# Tuning a minibinder against a LytR/AlgR response regulator

Target, a LytR/AlgR family response regulator from the Terrabacteria group: MDVEIERIGEGEKELVLIRCRAVTDEVREIADFVKSRQGRLMGVLEGMQYEVPLPDVHYIESVDGRTFLYTKDQVFETPYRIYELENRLAGKQFLRISKSMLLNLMKVGSIRPAFNGRFVAVLRSGEEVIVSRSYVKGLKAALRGE

Starting minibinder, 73 residues: SIDFSKFSEEELKEIAAAVKELMEKNREEFKRRLGPLAKNMFIFLEFYEKKDAEDLFIFLMQFELFMKREFGV

Predicted structure:
Amino acid sequence: MDVEIERIGEGEKELVLIRCRAVTDEVREIADFVKSRQGRLMGVLEGMQYEVPLPDVHYIESVDGRTFLYTKDQVFETPYRIYELENRLAGKQFLRISKSMLLNLMKVGSIRPAFNGRFVAVLRSGEEVIVSRSYVKGLKAALRGE
Amino acid sequence: SIDFSKFSEEELKEIAAAVKELMEKNREEFKRRLGPLAKNMFIFLEFYEKKDAEDLFIFLMQFELFMKREFGV
């Protein structure tokens, strides 16, 4: 499958077009990837399935092998493992900040030092999360690029 | 602030057990104050005995931050 990138004018609507002879599993995976950058993750709350908008997710946490999506008001369990989500969300403003947590960088207001080389990330919501020592350099670099 | 890094894994588990008991006794207050974050904490505390020292340390640091913010302690 060849890839072409065209720069368009300001008044034109951006799109991704997949030209294919058949909608194979590979084509579906590509389309799902594009949608997930602008879309949602499946989450379960009280036995009900939801499509959780990616911009609504503040952070993602793994607890004892179960993965949770944290929004302002709700916590959803998702079937994906945190390492799968880290790979899938790479380049979408999510960053690993500890062995168990991915942080939505678009939600970060500031960071400050904490004990033993760790940092506190202060979210725009007022929530505070701990950034593990080995992840601090990557977080600082990512925030500087904003 | 408490420097949890000076505690052994066993000592951190003892502290986590005390936090679990505190949160369970005051479940509705924690749910009201912390919303979905309380749910996260309850989930973590269900399995605290299987956590390593780093997991416990990060959790307890985060718990202290939330207590200071919400309860002034």

The site consists mostly of target strands and their adjoining loops. Binder helix 2 lies against target V63, F68, Y70 and V75, while helix 3 covers target V120 and I130, near the positively charged K99 and R118. All structures and binding changes here are computational predictions, not observations. Each mutant is compared with its parent, the best design up to that point.

## 1. E54K

What is the expected binding outcome of E54K?

Result: Probably diminished binding. In the parent, E54 on helix 3 forms a salt bridge with target R118. Lysine puts a positive charge beside that arginine, so repulsion is a likely cause, although the mutant cannot be placed reliably on the target.

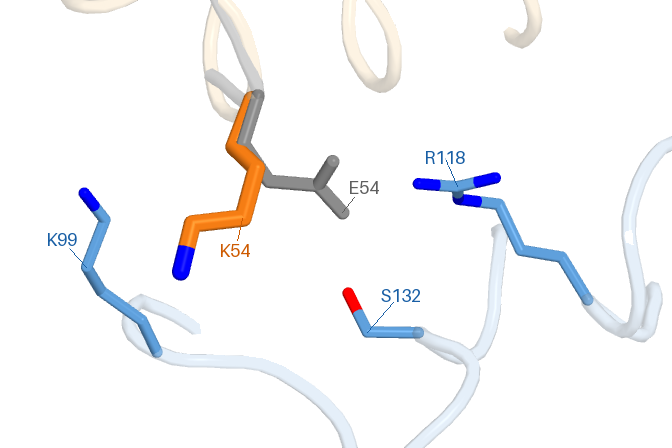
E54K overlaid on the parent's pose, with the old side chain gray, the new one orange, and target K99, R118 and S132 blue. The close-ups each come from a single predicted structure, whose polar contacts are dashed; the text follows the consensus of the predictions, so the two can differ.

## 2. R69Y

Does R69Y weaken or strengthen association with the target?

Result: It is predicted to weaken it. Binder R69, on helix 3, hydrogen-bonds to the backbone of target G126. The mutant's binding geometry is uncertain, but a rigid tyrosine ring probably cannot reproduce the reach of arginine's flexible hydrogen-bond donor.

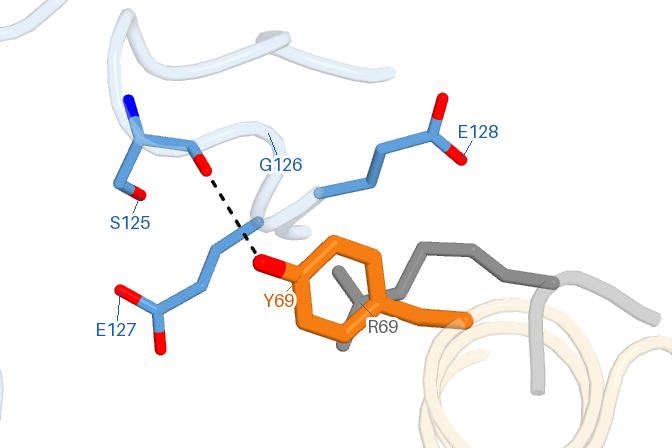
R69Y beside target S125, G126, E127 and E128.

## 3. F66V

Should F66V be considered a gain-of-binding mutation?

Result: No, its predicted effect is about neutral. Binder F66 on helix 3 only grazes target E128, and valine makes no lasting target contact, while binder N40 picks up packing against target F68. The ring at 66 seems to contribute little. The parent stays.

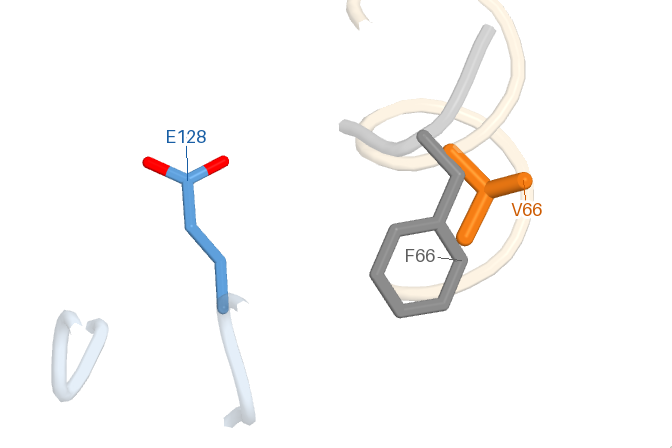
F66V near target E128.

## 4. D55Y

What is the binding consequence of D55Y?

Result: Reduced binding is predicted. Binder D55 on helix 3 makes a salt bridge with target K99. Neutral, bulky tyrosine cannot keep that charge pair, which may explain the loss, though the model settles on no dependable arrangement for this mutant.

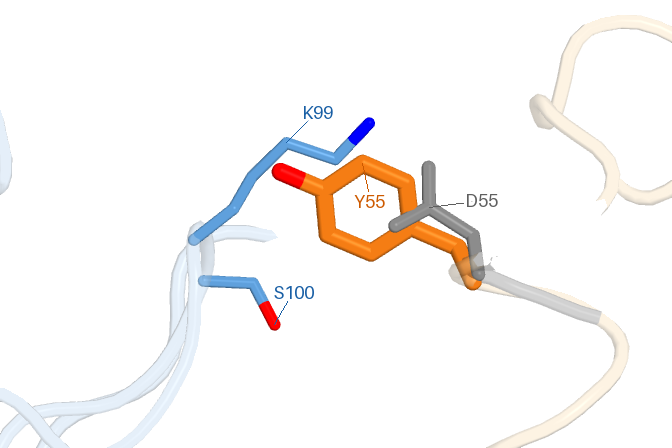
D55Y overlaid on the parent's pose, with target K99 and S100.

## 5. N40T

What binding outcome is expected from N40T?

Result: Greatly improved binding is predicted. On helix 2, N40 hydrogen-bonds to target E61 and Y70 and rests against Y70. Threonine gives up the E61 bond, keeps both interactions with Y70 and adds packing against target F68. Elsewhere, binder F44 now meets target V63, and binder K51 forms a salt bridge with target D64.

Threonine offers a methyl group as well as a hydroxyl, which plausibly suits this aromatic patch and lets the helix seat better. This mutant becomes the parent.

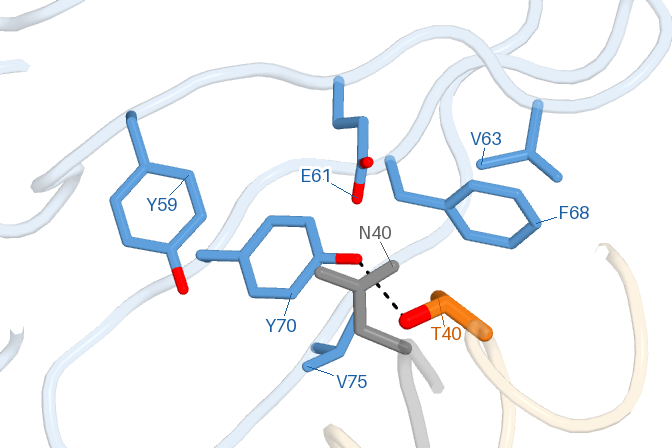
N40T among target Y59, E61, V63, F68, Y70 and V75.

## 6. Q62F

Does Q62F loosen or tighten the binder's hold on the target?

Result: It loosens it greatly in the prediction. In the current parent, Q62 on helix 3 hydrogen-bonds to the backbone of target E128 and I130 and lies against I130. Phenylalanine has no amide to pair with that strand and may crowd it. No convincing complex emerges.

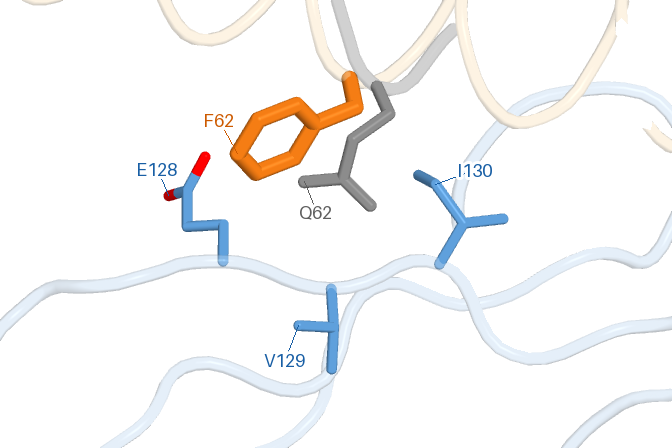
Q62F beside target E128, V129 and I130.

## 7. M61E

Does M61E count as a gain-of-binding mutation?

Result: No, a large loss of binding is predicted. Binder M61 on helix 3 rests on target I130. Glutamate still touches I130 and forms a salt bridge with target R118, but binder E54 loses its own bridge to R118, and binder R69 loses its bond to target G126. The new charge pair seems merely to displace an old one, at the cost of putting a carboxylate against a hydrophobic side chain.

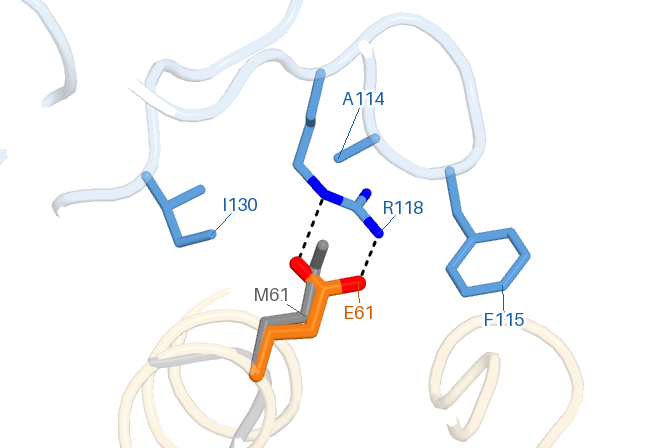
M61E with target A114, F115, R118 and I130.

## 8. D3W

What does D3W mean for binding to the target?

Result: Reduced binding is expected. In this parent, D3 in the binder's N-terminal loop lies against target F115, whereas tryptophan finds no stable partner. Binder S5 and F57 now touch F115, but S5 loses its hydrogen bond to target N116. The large ring probably shifts the loop without adding useful contact of its own.

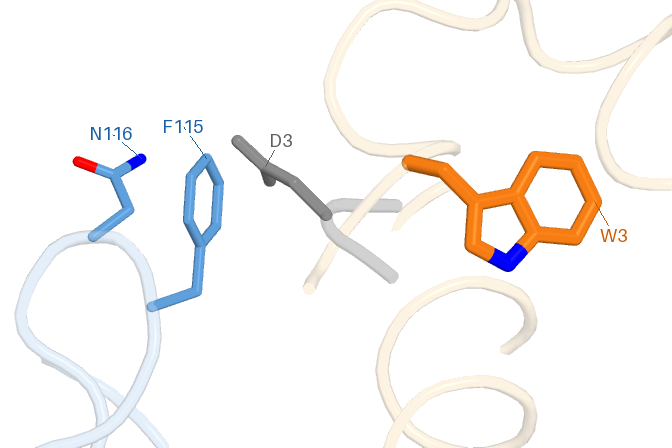
D3W near target F115 and N116.

## 9. D55Y

What is the expected outcome of D55Y in the parent carrying T40?

Result: Probably diminished binding. The tyrosine on helix 3 leans against target K99 in place of aspartate's salt bridge. The hydrogen bonds from binder S5 to target N116 and from binder R69 to target G126 also disappear. A loss in both backgrounds suggests that packing against this lysine is a poor substitute for pairing with its charge.

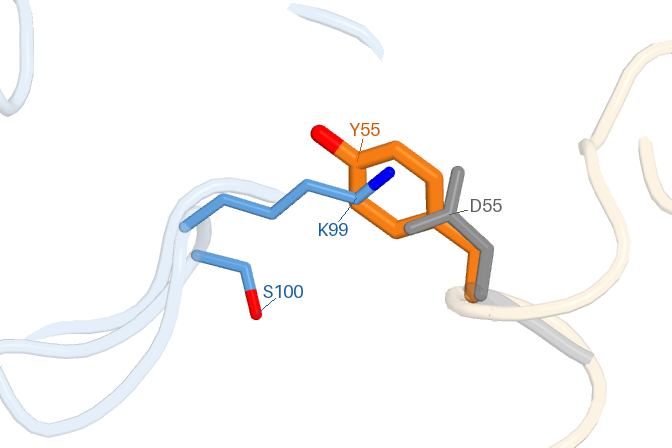
D55Y beside target K99 and S100.

## 10. F57W

Does F57W weaken or strengthen the association?

Result: It is predicted to weaken it sharply. Binder F57 on helix 3 lies against target R118. Tryptophan can also stack with arginine, but its larger ring may not fit here. The mutant has no trustworthy bound structure to confirm this.

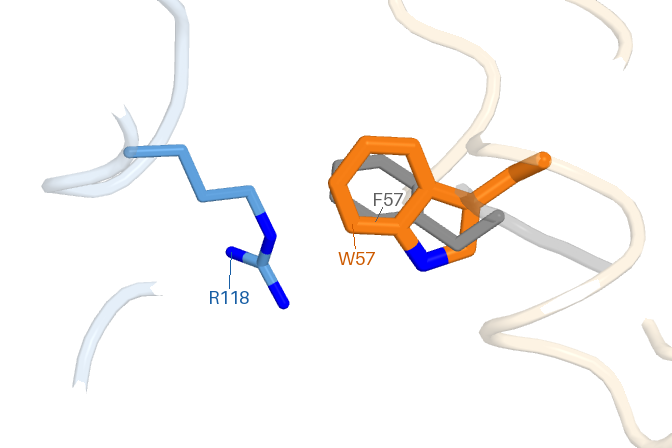
F57W next to target R118.

## 11. F47K

Is F47K a gain-of-binding mutation?

Result: No, modelled binding is about the same. Binder F47, in the loop between helices 2 and 3, only brushes target D64 in the parent, and lysine does likewise. No salt bridge forms, so a nearby opposite charge is apparently not enough. The mutation is not kept.

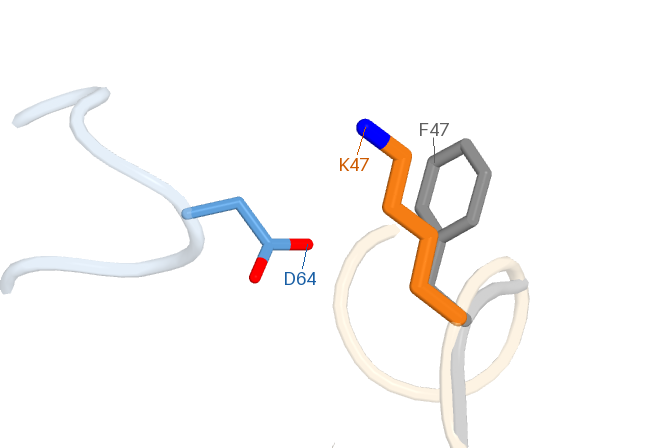
F47K near target D64.

## 12. Q62V

What is the consequence of Q62V for binding?

Result: Greatly reduced binding is predicted. Valine cannot make the hydrogen bonds that binder Q62 forms with the backbone of target E128 and I130, and the mutant's placement is unresolved. Since small and large hydrophobic replacements both fare badly at this helix 3 position, the missing amide is a likelier cause than size.

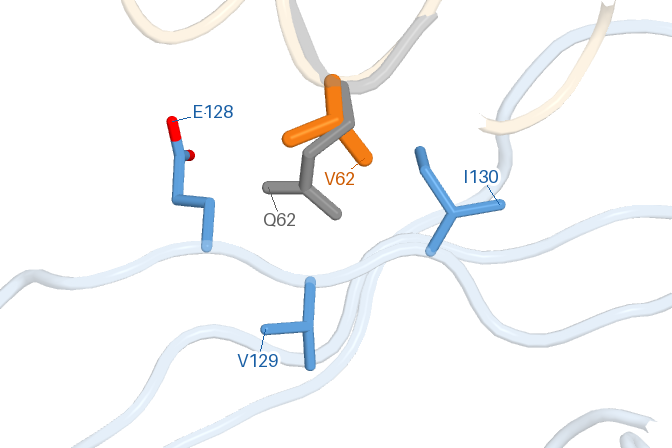
Q62V overlaid on the parent's pose, with target E128, V129 and I130.

## 13. L65Y

What binding outcome should be expected of L65Y?

Result: Much weaker binding is expected. Binder L65 on helix 3 nestles against target V120, E128 and I130. Tyrosine is longer, flatter and polar at its tip, so it may not fit this largely hydrophobic spot. The model offers no reliable picture of its contacts.

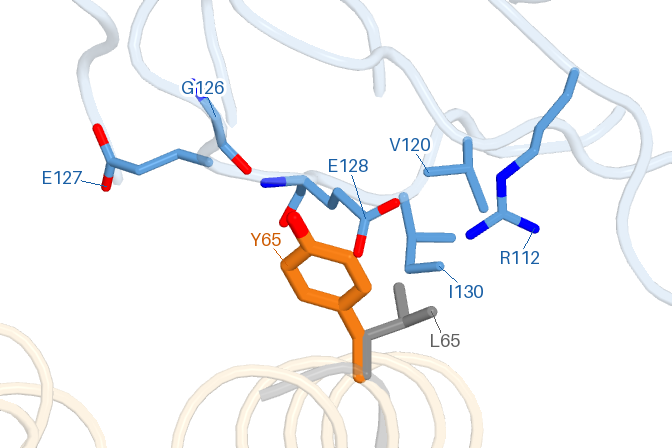
L65Y overlaid on the parent's pose, with target residues including R112, V120, E128 and I130.

## 14. F57E

Does F57E weaken or strengthen binding to the target?

Result: It is predicted to strengthen it. Binder F57 simply rests against target R118, whereas glutamate keeps that packing and adds a salt bridge. Binder S5 loses its hydrogen bond to target N116, but a polar partner for the arginine on helix 3 appears to outweigh this. F57E joins N40T in the parent.

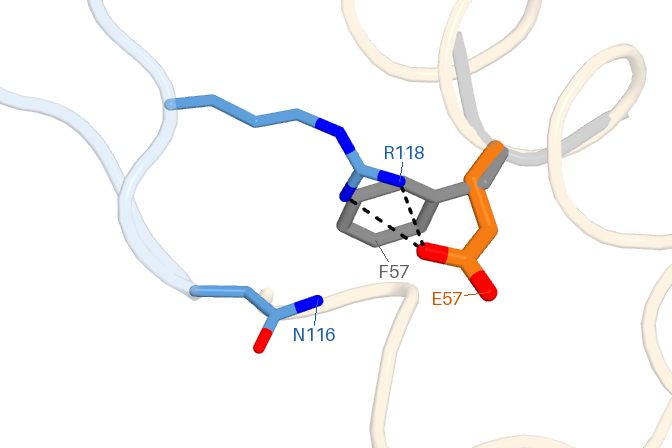
F57E with target N116 and R118.

## 15. I43L

Should I43L be regarded as a gain-of-binding mutation?

Result: No, predicted binding is essentially unchanged. Binder I43 on helix 2 sits against target V63 and F68. Leucine keeps both and also reaches target R66, while binder F44 loses touch with target V63. These changes may offset each other, and the parent retains isoleucine.

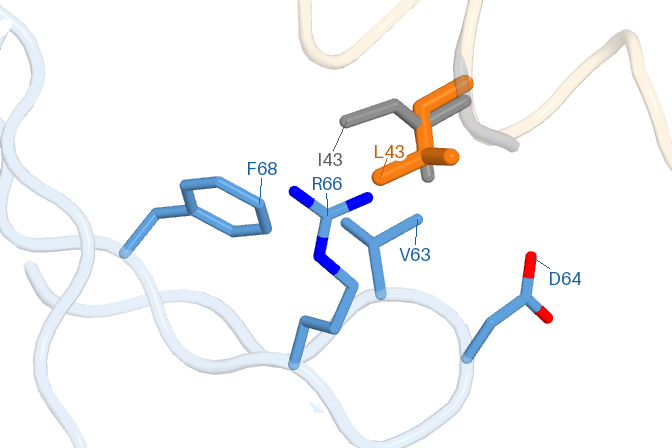
I43L among target V63, D64, R66 and F68.

## 16. E57Q

How does E57Q affect binding to the target?

Result: Computed binding is roughly unaltered. The packing and salt bridge between binder E57 and target R118 give way to a hydrogen bond from glutamine. This suggests that the advantage over an aromatic ring comes from a polar interaction with R118 and does not require a negative charge. The parent keeps E57.

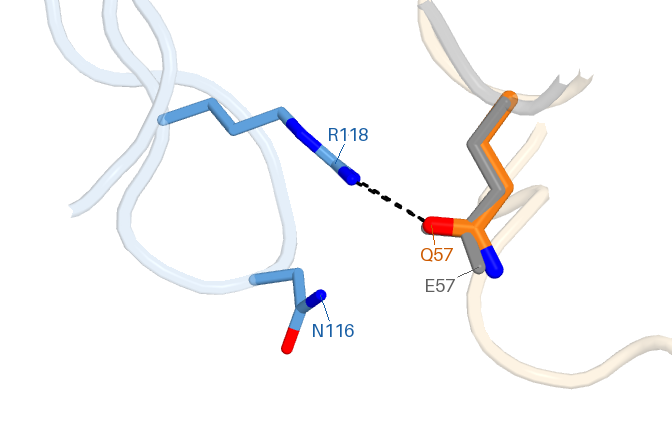
E57Q beside target N116 and R118.

## 17. F66R

What is the expected binding outcome of F66R?

Result: Greatly improved binding is predicted. In the parent, F66 on helix 3 has no consistent contact with the target. Arginine hydrogen-bonds to target Y59 and forms a salt bridge with target E127. Binder K39 also gains packing against target V75 and a hydrogen bond to its backbone, and binder R69 adds one to the backbone of target S125.

A long, positive side chain apparently engages polar partners that neither phenylalanine nor valine can use. The mutation is kept.

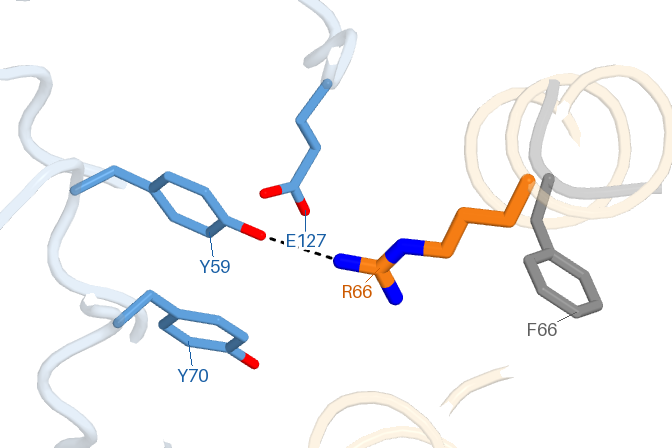
F66R with target Y59, Y70 and E127.

## The resulting design

The best design carries N40T, F57E and F66R. It is predicted to bind far better than the start, with a confidently modelled interface.

Final sequence: SIDFSKFSEEELKEIAAAVKELMEKNREEFKRRLGPLAKTMFIFLEFYEKKDAEDLEIFLMQFELRMKREFGV

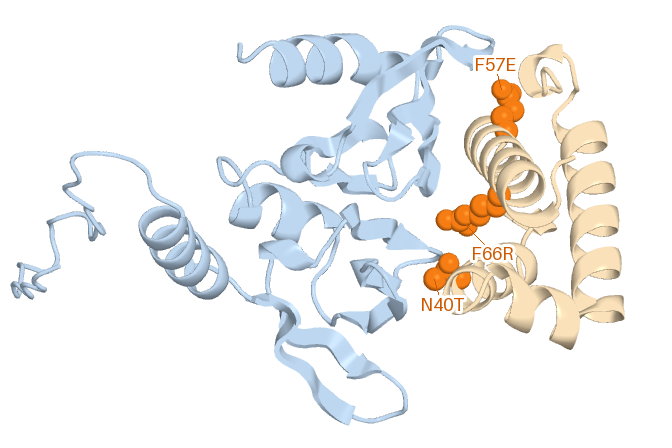
The whole final complex, with the target pale blue, the binder pale orange and the side chains that differ from the start as orange spheres.

## What does this target want from a binder?

On helix 2, the predictions favor threonine at binder position 40, against target F68 and Y70, and either isoleucine or leucine at 43, against target V63 and F68.

On helix 3, they favor hydrophobic residues around target I130, supplied by binder I58, M61 and L65, together with side chains that hydrogen-bond to the target backbone, supplied by Q62 and R69. Around these, they favor complementary polar groups: binder D55 for target K99, binder E54 and a glutamate or glutamine at 57 for target R118, and arginine at binder 66 for target Y59 and E127. Binder position 47 accepts either phenylalanine or lysine.

The predictions argue against a positive charge at binder 54, an acid at 61, hydrophobic replacements at 62, tryptophan at 3 or 57, and tyrosine at 55, 65 or 69.